# Shaping a nanobody against a Roadblock/LAMTOR2 domain

A lone arginine supplies the only positively charged side chain at this site, among exposed hydrophobic strands, a long N-terminal loop and the end of a helix. The target is a Roadblock/LAMTOR2 domain-containing protein from a Candidatus Lokiarchaeota archaeon, and the binder is a 126-residue nanobody. Every structure and binding outcome here is computed, not measured.

Target: MEPYIGGEFFAGIPRIPGVEAVAIVSVDGIPIVSMLPQGVDEKRIAAMTATLLTLSKKAIEEMKKGNFNETYIKGSEGNLLIMQAGPNAILIVSTRNDVRLGLILLDCRRVCEKIAQLI

Starting nanobody: DVQLVESGGGLVQAGGSLRLSCAASGFTGFIIRDYWGRQAPGKGREWVSGIRALSGKTAYASSVKGRFTISRDNAKNTLYLQMNNLKPEDTALYYCVKLVLRADLDVNPFVPTYYWGQGTQVTVSS

Predicted starting complex, target first:
């Protein structure tokens, strides 16, 4: 019991330094968990995230660019990153402009792998 | 305060059946996994069964496979264990465990936390 619950398979989720907001949503657009800016609607973000992921996958497929990896949206005040976390969940994070994108993408991918194992 | 309340235990003759329930309240976050464990007198804790919230994938200890069935009611946030063909060696305190995921930017963007119930006694007479 305890080794499988409190042991090596559930030893925490990796950090993502430099993010300002996070959410995990289902591929069907249902909120799972989030920490979003004040005034931001969790349900609206969840639905939007699922739609963006679906359209991003279709765009990569239509343009014949191989497998979908992530969606990156750049704004004037920061960025959004969207990744699938296994077959059932999606990670979305927001960042400031001054972040190292390569490091954040690596950290997000590690979190997605761990979330996929837990969910 | 988080509360996990098990119910449905009792005294039953060998070959009989019981259905355990685990209701949860007072938590923040999303239950991503549910488990049943048990502890027989004078023995350590034993994992019995688990179920994943999103996929619905289940797993069972070999000692109970084919006799016990874990399930969830997502609308009621209630976990169940249907126990059939009970044996004297199934006698134990049965408890639920929930793995709850929450977001917390100050600690880690995502934090898994285990919550444990107090248990419900199952006694199987020969």
């Amino acid at each position: 019991m305890e080794p499988y619950i409190g042991g090596e398979f559930f030893a925490g989720i990796p950090r993502i330094p430099g993010v300002e907001a996070v959410a995990i949503v289902s591929v069907d657009g249902i909120p799972i968990v989030s920490m979003l800016p004040q005034g931001v609607d969790e349900k609206r973000i969840a639905a939007m995230t699922a739609t963006l992921l679906t359209l991003s996958k279709k765009a990569i497929e239509e343009m014949k660019k191989g497998n979908f990896n992530e969606t990156y949206i750049k704004g004037s005040e920061g960025n959004l990153l969207i990744m699938q976390a296994g077959p059932n969940a999606i990670l979305i994070v927001s960042t400031r402009n001054d972040v190292r994108l390569g490091l954040i993408l690596l950290d997000c991918r590690r979190v997605c792998e761990k979330i996929a194992q837990l969910i | 305060d988080v509360q996990l309340v098990e119910s449905g235990g009792g005294l039953v003759q060998a070959g009989g059946s019981l259905r355990l329930s685990c209701a949860a309240s007072g938590f923040t976050g999303f239950i991503i996994r549910d488990y049943w464990g048990r502890q027989a007198p004078g023995k350590g804790r034993e994992w019995v069964s688990g179920i994943r919230a999103l996929s619905g994938k289940t797993a069972y200890a070999s000692s109970v496979k084919g006799r016990f069935t874990i399930s969830r009611d997502n609308a009621k946030n209630t976990l169940y264990l249907q126990m059939n063909n009970l044996k004297p060696e199934d006698t134990a305190l049965y408890y639920c465990v929930k793995l709850v995921l929450r977001a917390d930017l100050d600690v880690n963007p995502f934090v898994p936390t285990y919550y444990w119930g107090q248990g419900t006694q199952v006694t199987v007479s020969s």

Numbering runs sequentially along each chain, not by an antibody scheme. Each step applies its swaps to the running best, initially the starting nanobody.

## Step 1

Arg33 to Leu in CDR1, with Leu99 to Tyr in CDR3, sends predicted binding sharply downward. Arg33 starts out hydrogen-bonded to the backbone of target Gln117 and Leu118, while Leu99 only grazes that leucine. A leucine side chain cannot make those bonds, a plausible cost, but the variant has no reliable pose to inspect.

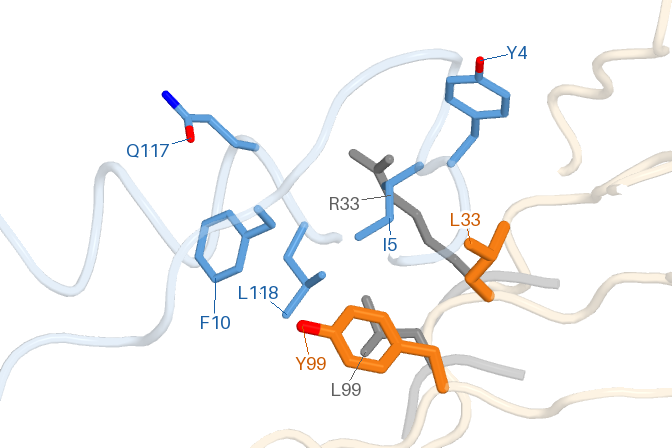
Arg33 to Leu and Leu99 to Tyr near target Gln117 and Leu118, with old side chains gray, new ones orange and target residues blue. The close-ups each come from a single predicted structure, whose polar contacts are dashed; the text follows the consensus of the predictions, so the two can differ.

## Step 2

With Leu101 to Ile, Pro109 to Ala and Phe110 to Trp, all in CDR3, predicted affinity stays about level. Ile101 keeps target Val33. Ala109 gives up proline's packing on target Arg15, Ile16 and Val22. Trp110 holds much of phenylalanine's hydrophobic patch, losing target Ile13 and Val111 but adding Phe10. The running best stands.

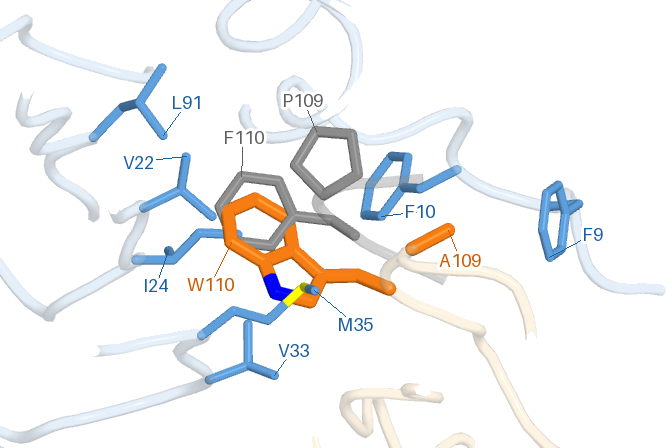
Phe110 to Trp and Pro109 to Ala with target Phe10, Val22, Ile24 and Val33.

## Step 3

Modelled engagement wanes with Ser55 to Tyr in CDR2 and Tyr114 to Lys in CDR3. Tyr55 improves on serine's faint contact, packing against target Asn88 and hydrogen-bonding to Asp28. Lys114 rests on target Tyr4 but loses tyrosine's packing and backbone bond at Ile5. The pose shifts and binder Leu54 leaves target Asn88 and Ile119, so the new contacts may cost more than they return.

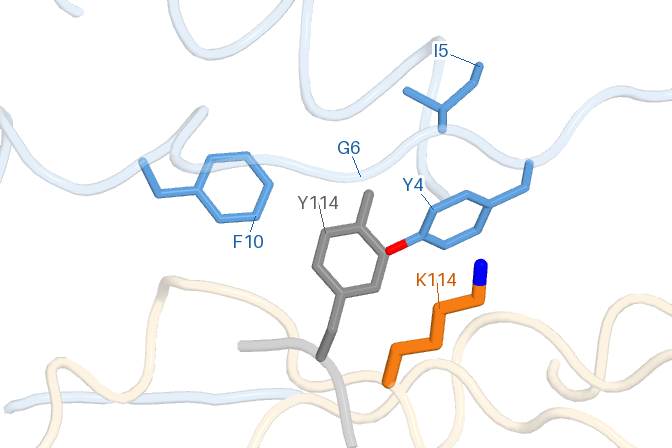
Tyr114 to Lys beside target Tyr4 and Ile5.

## Step 4

Leu54 to Ile in CDR2 and Asn108 to Gly in CDR3 move predicted binding upward, and both carry forward into a new running best. Ile54 keeps target Asn88 and Ile119 and adds Ile32, suggesting that its branching suits this corner. Gly108 gives up asparagine's bond to the target Ile13 backbone, but may let the loop relax. Either swap could be responsible.

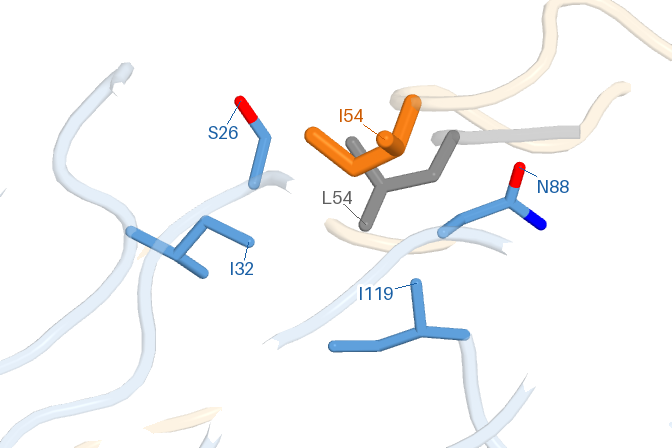
Leu54 to Ile among target Ser26, Ile32, Asn88 and Ile119.

## Step 5

Arg33 to Tyr in CDR1, plus Gly50 to Leu and Ser55 to Asp in CDR2, brings a large decline in predicted affinity. Tyr33 lies against target Ile5, abandoning the bonds to Gln117 and Leu118. Leu50 gains only a brush with target Ile5, and Asp55 loses serine's slight touch on Asn88. The arginine is again a suspect: its charge suits the exposed carbonyls at a helix end.

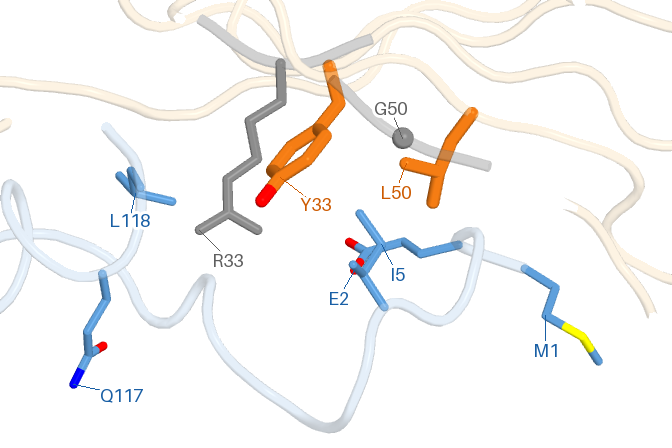
Arg33 to Tyr and Gly50 to Leu with target Ile5, Gln117 and Leu118.

## Step 6

Modelled engagement strengthens with Arg52 to Lys in CDR2, plus Leu105 to Tyr and Pro112 to Leu in CDR3. All three join the running best. Lys52 trades a bond to the target Ile119 backbone for packing on Met1. Tyr105 keeps target Met35 and the backbone bond to Arg15 but loses Val22. Leu112 keeps target Leu118 and drops Ala11. Nearby, binder Pro109 gains target Met35 and Phe110 changes partners, though nothing clearly accounts for the gain.

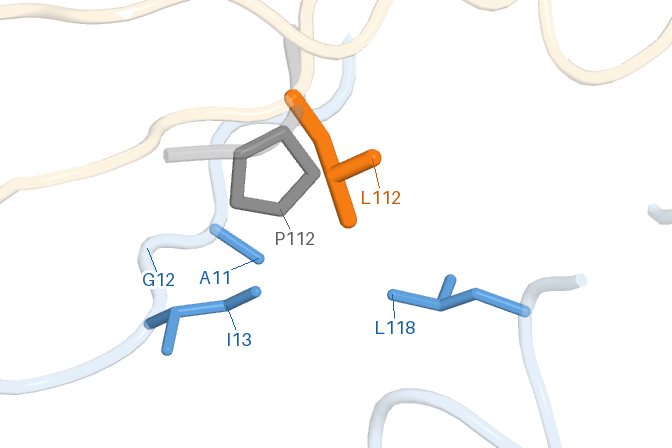
Pro112 to Leu near target Ala11, Ile13 and Leu118.

## Step 7

Ile54 to Thr in CDR2, with Asp106 to Leu and Thr113 to Ser in CDR3, pushes predicted binding far down. Thr54 hydrogen-bonds to target Asn88 and the Ile119 backbone but stops packing on Ser26 and Ile32. Positions 106 and 113 hardly meet the target before or after. The pose shifts, and binder Arg33 loses its bond to target Leu118. Polar bonds may be a poor substitute for hydrophobic bulk at 54.

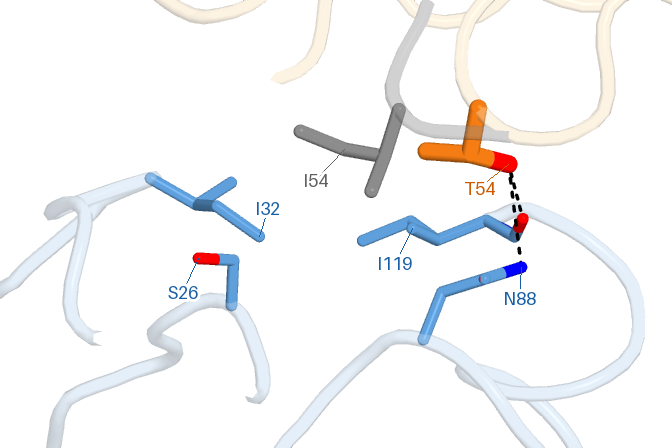
Ile54 to Thr among target Ser26, Ile32, Asn88 and Ile119.

## Step 8

Predicted affinity declines with Val107 to Tyr, Phe110 to Val and Leu112 to Met in CDR3. Tyr107 firms up a weak contact with target Phe10, and Met112 retains Leu118. Val110 keeps the backbone pairing with target Ile13 but no longer reaches Val22, Ile24 or Ser34. Underfilling that hydrophobic patch is the likeliest cost.

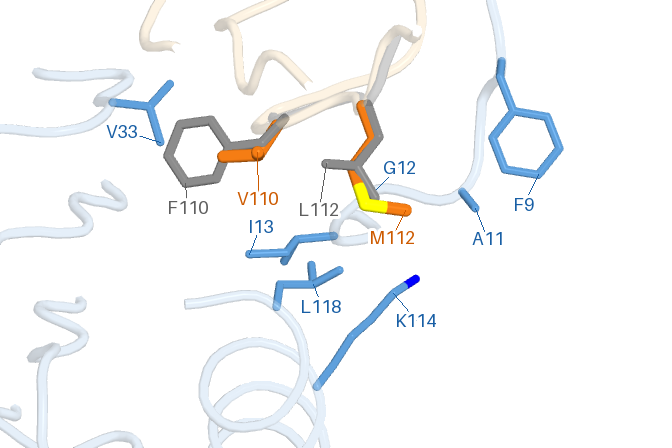
Phe110 to Val and Leu112 to Met with target Ile13, Val33 and Leu118.

## Step 9

With Leu101 to Phe and Arg102 to Thr in CDR3, computed engagement weakens. Leucine packs only on target Val33, whereas the ring also reaches Ile13, Ile24 and Leu118. Position 102 skims target Val33 either way. The contacts don't explain the drop, a reminder that touching more need not mean fitting better.

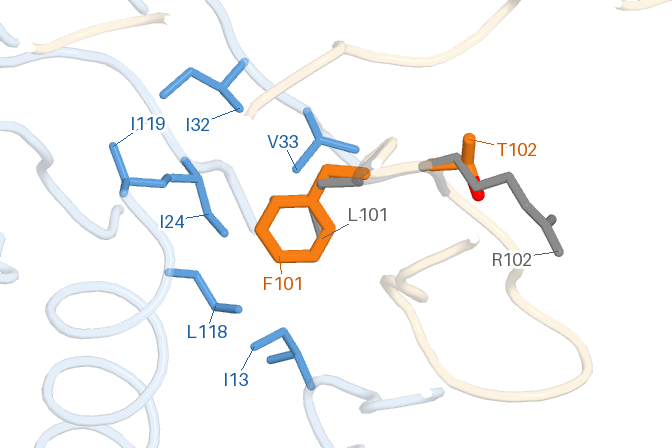
Leu101 to Phe and Arg102 to Thr with target Ile13, Ile24, Val33 and Leu118.

## Step 10

Tyr105 to Arg and Leu112 to Pro in CDR3 leave predicted binding roughly where it is. Arg105 loses the backbone bond to target Arg15 and most contact with Met35. The restored Pro112 keeps target Leu118 and adds Phe9 and Phe10, perhaps offsetting that loss. Neither swap carries forward.

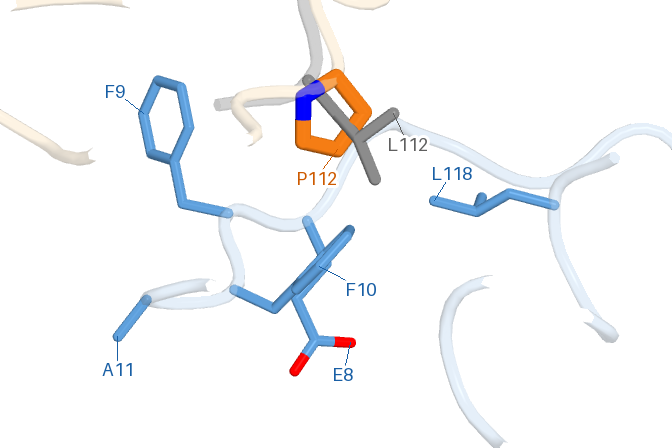
Leu112 to Pro beside target Phe9, Phe10 and Leu118.

## Step 11

Ser55 to Asn in CDR2, with Leu101 to Trp and Leu112 to Ile in CDR3, gives a steep decline in predicted affinity. Asn55 stays marginal at target Asn88, and Ile112 keeps Leu118 while adding a backbone bond to Glu8. Trp101 spreads beyond target Val33 to Ile24, Ile32, Ile115, Leu118 and Ile119. The pose moves and binder Ile54 loses target Ile32, so a large ring at 101 may displace its neighbors.

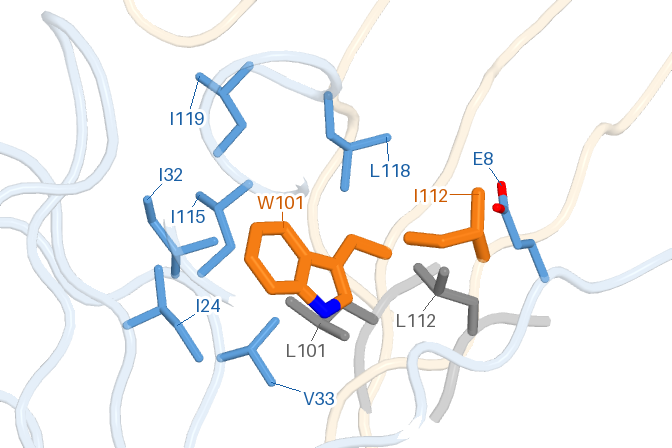
Leu101 to Trp and Leu112 to Ile with target Glu8, Ile32, Val33 and Leu118.

## Step 12

Modelled engagement is essentially unchanged by Tyr35 to Phe in CDR1 and Tyr114 to Val in CDR3. Position 35 loses its packing on target Pro3, and 114 its glancing contact with Tyr4. These contacts with the target's N-terminal loop appear dispensable here. The running best stays.

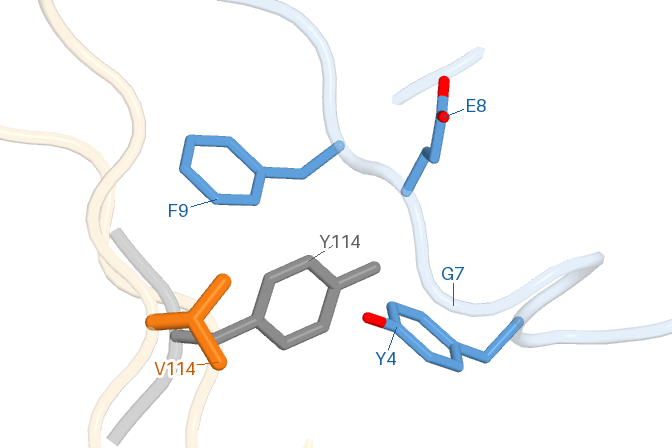
Tyr114 to Val near target Tyr4, Gly7, Glu8 and Phe9.

## Step 13

Phe30 to Leu in CDR1 and Arg102 to Lys in CDR3 drive predicted binding steeply downward. Beforehand, Phe30 lies against target Ile32 and Arg102 just brushes Val33. Afterward, no dependable pose emerges. The ring's broad face may matter, but Arg102 also changes in step 9's decline, so the cause remains open.

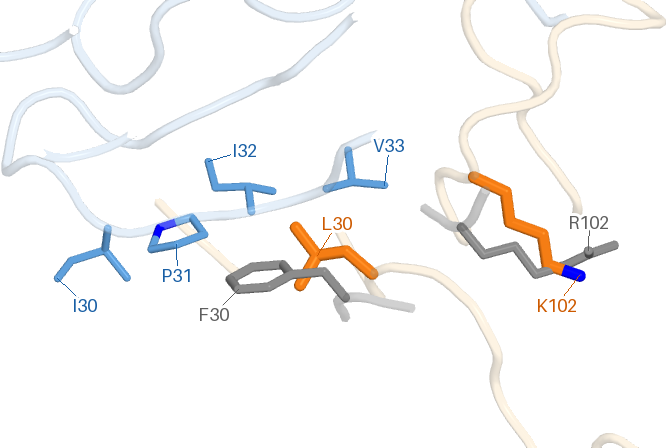
Phe30 to Leu and Arg102 to Lys near target Ile30, Pro31, Ile32 and Val33.

## Step 14

Predicted affinity falls a long way with Tyr35 to Leu in CDR1 and Phe110 to Trp in CDR3. Leu35 loosens contact with target Pro3. Trp110 gains target Phe10 but loses Ser34 and Ile13, including the backbone bond, while binder Tyr105 loses its bond to target Arg15. Tryptophan is tolerated in step 2, so any penalty probably depends on the surrounding loop, and Leu35 may contribute.

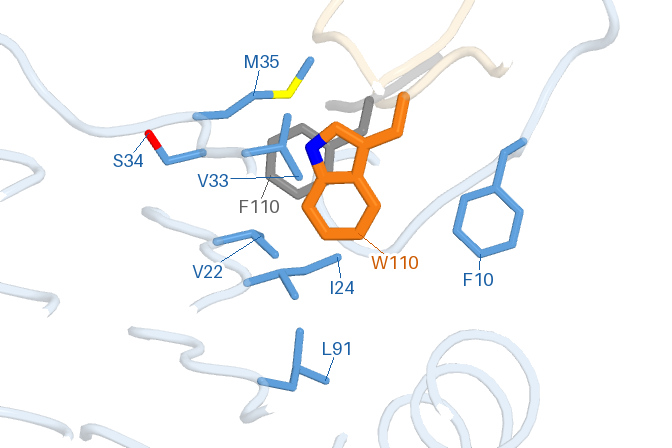
Phe110 to Trp with target Phe10, Val22, Ile24 and Val33.

## Step 15

Computed engagement wanes with Gly108 to Trp, Val111 to Trp and Tyr114 to His in CDR3. Both tryptophans replace light contacts with real packing: Trp108 on target Ile13, Val19, Val22 and Met35, and Trp111 on Gly7, Glu8 and Phe9. His114 remains peripheral. Binder Phe110 stops packing on target Ile13, suggesting that the added bulk disturbs its seat.

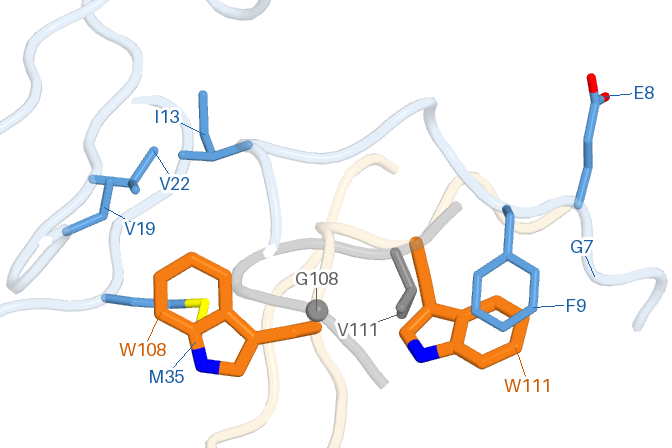
Gly108 to Trp and Val111 to Trp with target Glu8, Phe9, Ile13 and Val22.

## Step 16

Ala103 to Val and Gly108 to Asn in CDR3 turn predicted binding downward. Val103 presses on target Val22, Val33, Ser34 and Met35, a surface alanine only skims. Asn108 recovers its bond to the target Ile13 backbone, but binder Tyr105 loses its bond to target Arg15. Together with steps 4 and 15, this hints that glycine suits 108, though no step isolates it.

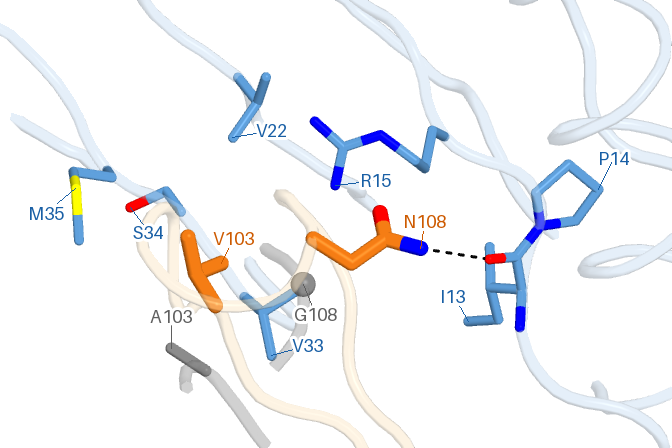
Ala103 to Val and Gly108 to Asn with target Ile13, Arg15, Val33 and Met35.

## Step 17

With Pro109 to Glu and Val111 to Asp in CDR3, predicted affinity improves, and both enter the running best. Glu109 leaves target Ile13, Val22 and Met35, staying on Arg15 and adding Pro14. Asp111 lacks even valine's faint contacts. Binder Tyr105 now bonds to the backbone of target Ser34 instead of Arg15, and Phe110 gains target Met35. Negative charge near target Arg15 may help, although no salt bridge appears there.

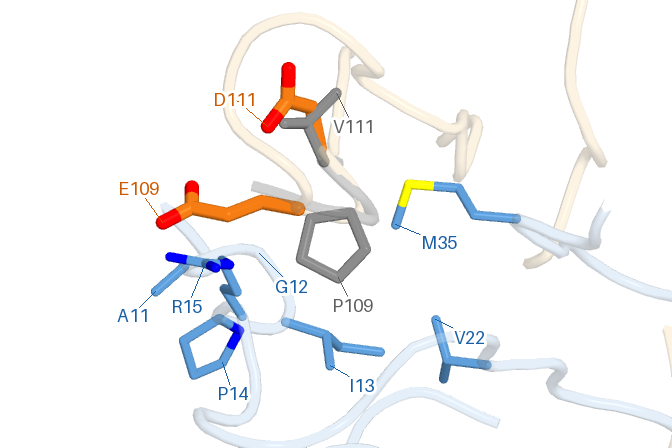
Pro109 to Glu and Val111 to Asp near target Ile13, Pro14 and Arg15.

## Step 18

Modelled engagement drops sharply with Ile32 to Gln in CDR1, Ala59 to Pro in CDR2 and Tyr105 to Lys in CDR3. Gln32 keeps target Leu118 and adds Ile119, while Pro59 loses a faint touch on Glu2. Lys105 loses the bond to target Ser34 and most packing on Met35. The pose shifts, breaking binder Phe110's backbone pairing with target Ile13. Since arginine at 105 is tolerated in step 10, charge alone seems an unlikely explanation.

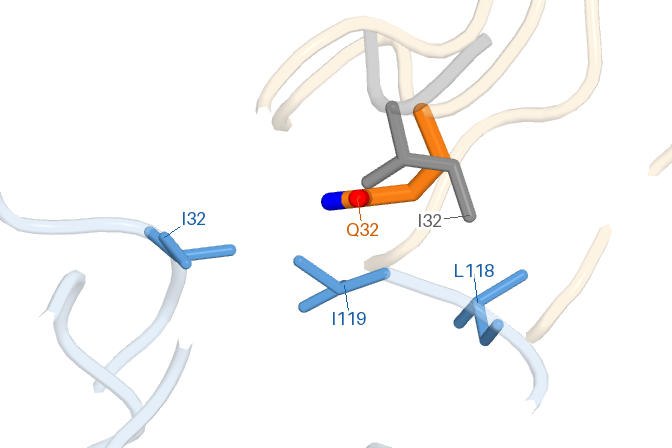
Binder Ile32 to Gln with target Ile32, Leu118 and Ile119.

## What this target wants

The overall best is the step 17 design, which has a confidently modelled interface and is predicted to bind far better than the start. It carries Lys52, Ile54, Tyr105, Gly108, Glu109, Asp111 and Leu112.

Final nanobody: DVQLVESGGGLVQAGGSLRLSCAASGFTGFIIRDYWGRQAPGKGREWVSGIKAISGKTAYASSVKGRFTISRDNAKNTLYLQMNNLKPEDTALYYCVKLVLRADYDVGEFDLTYYWGQGTQVTVSS

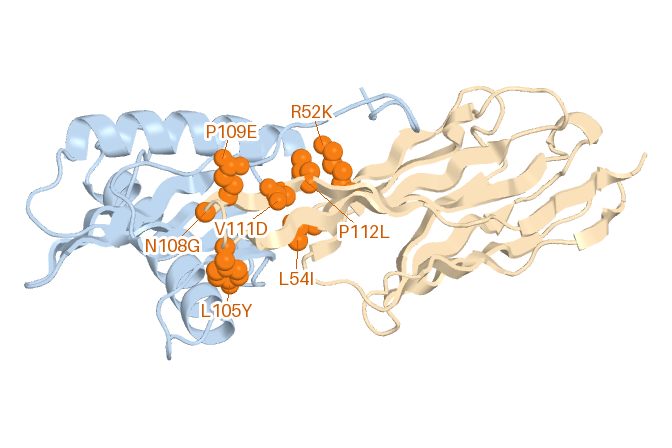
The final complex, with the target pale blue, the binder pale orange and side chains that differ from the start as orange spheres.

Because the swaps come in groups, each preference is an inference. The predictions favor phenylalanine at binder position 110, covering target Ile13, Val22, Ile24, Val33 and Met35 while pairing with the Ile13 backbone. They also favor binder Arg33, which bonds to the backbone of target Gln117 and Leu118 and, in the final model, forms a salt bridge with Glu2.

Around these anchors, the favored binder has Phe30 on target Ile32, an aliphatic Ile54 between target Ile32 and Ile119, and Leu112 on target Leu118. Its CDR3 keeps a medium-sized aliphatic residue at 101, small residues at 103 and 108, Tyr105 against target Met35, and the acidic pair at 109 and 111, with Glu109 beside target Arg15.

The predictions argue against replacing Arg33, shrinking 110, making 54 polar, or adding large rings at 101, 108 and 111. Extra contacts often accompany weaker predicted binding here, so check whether each new side chain leaves the existing anchors in place.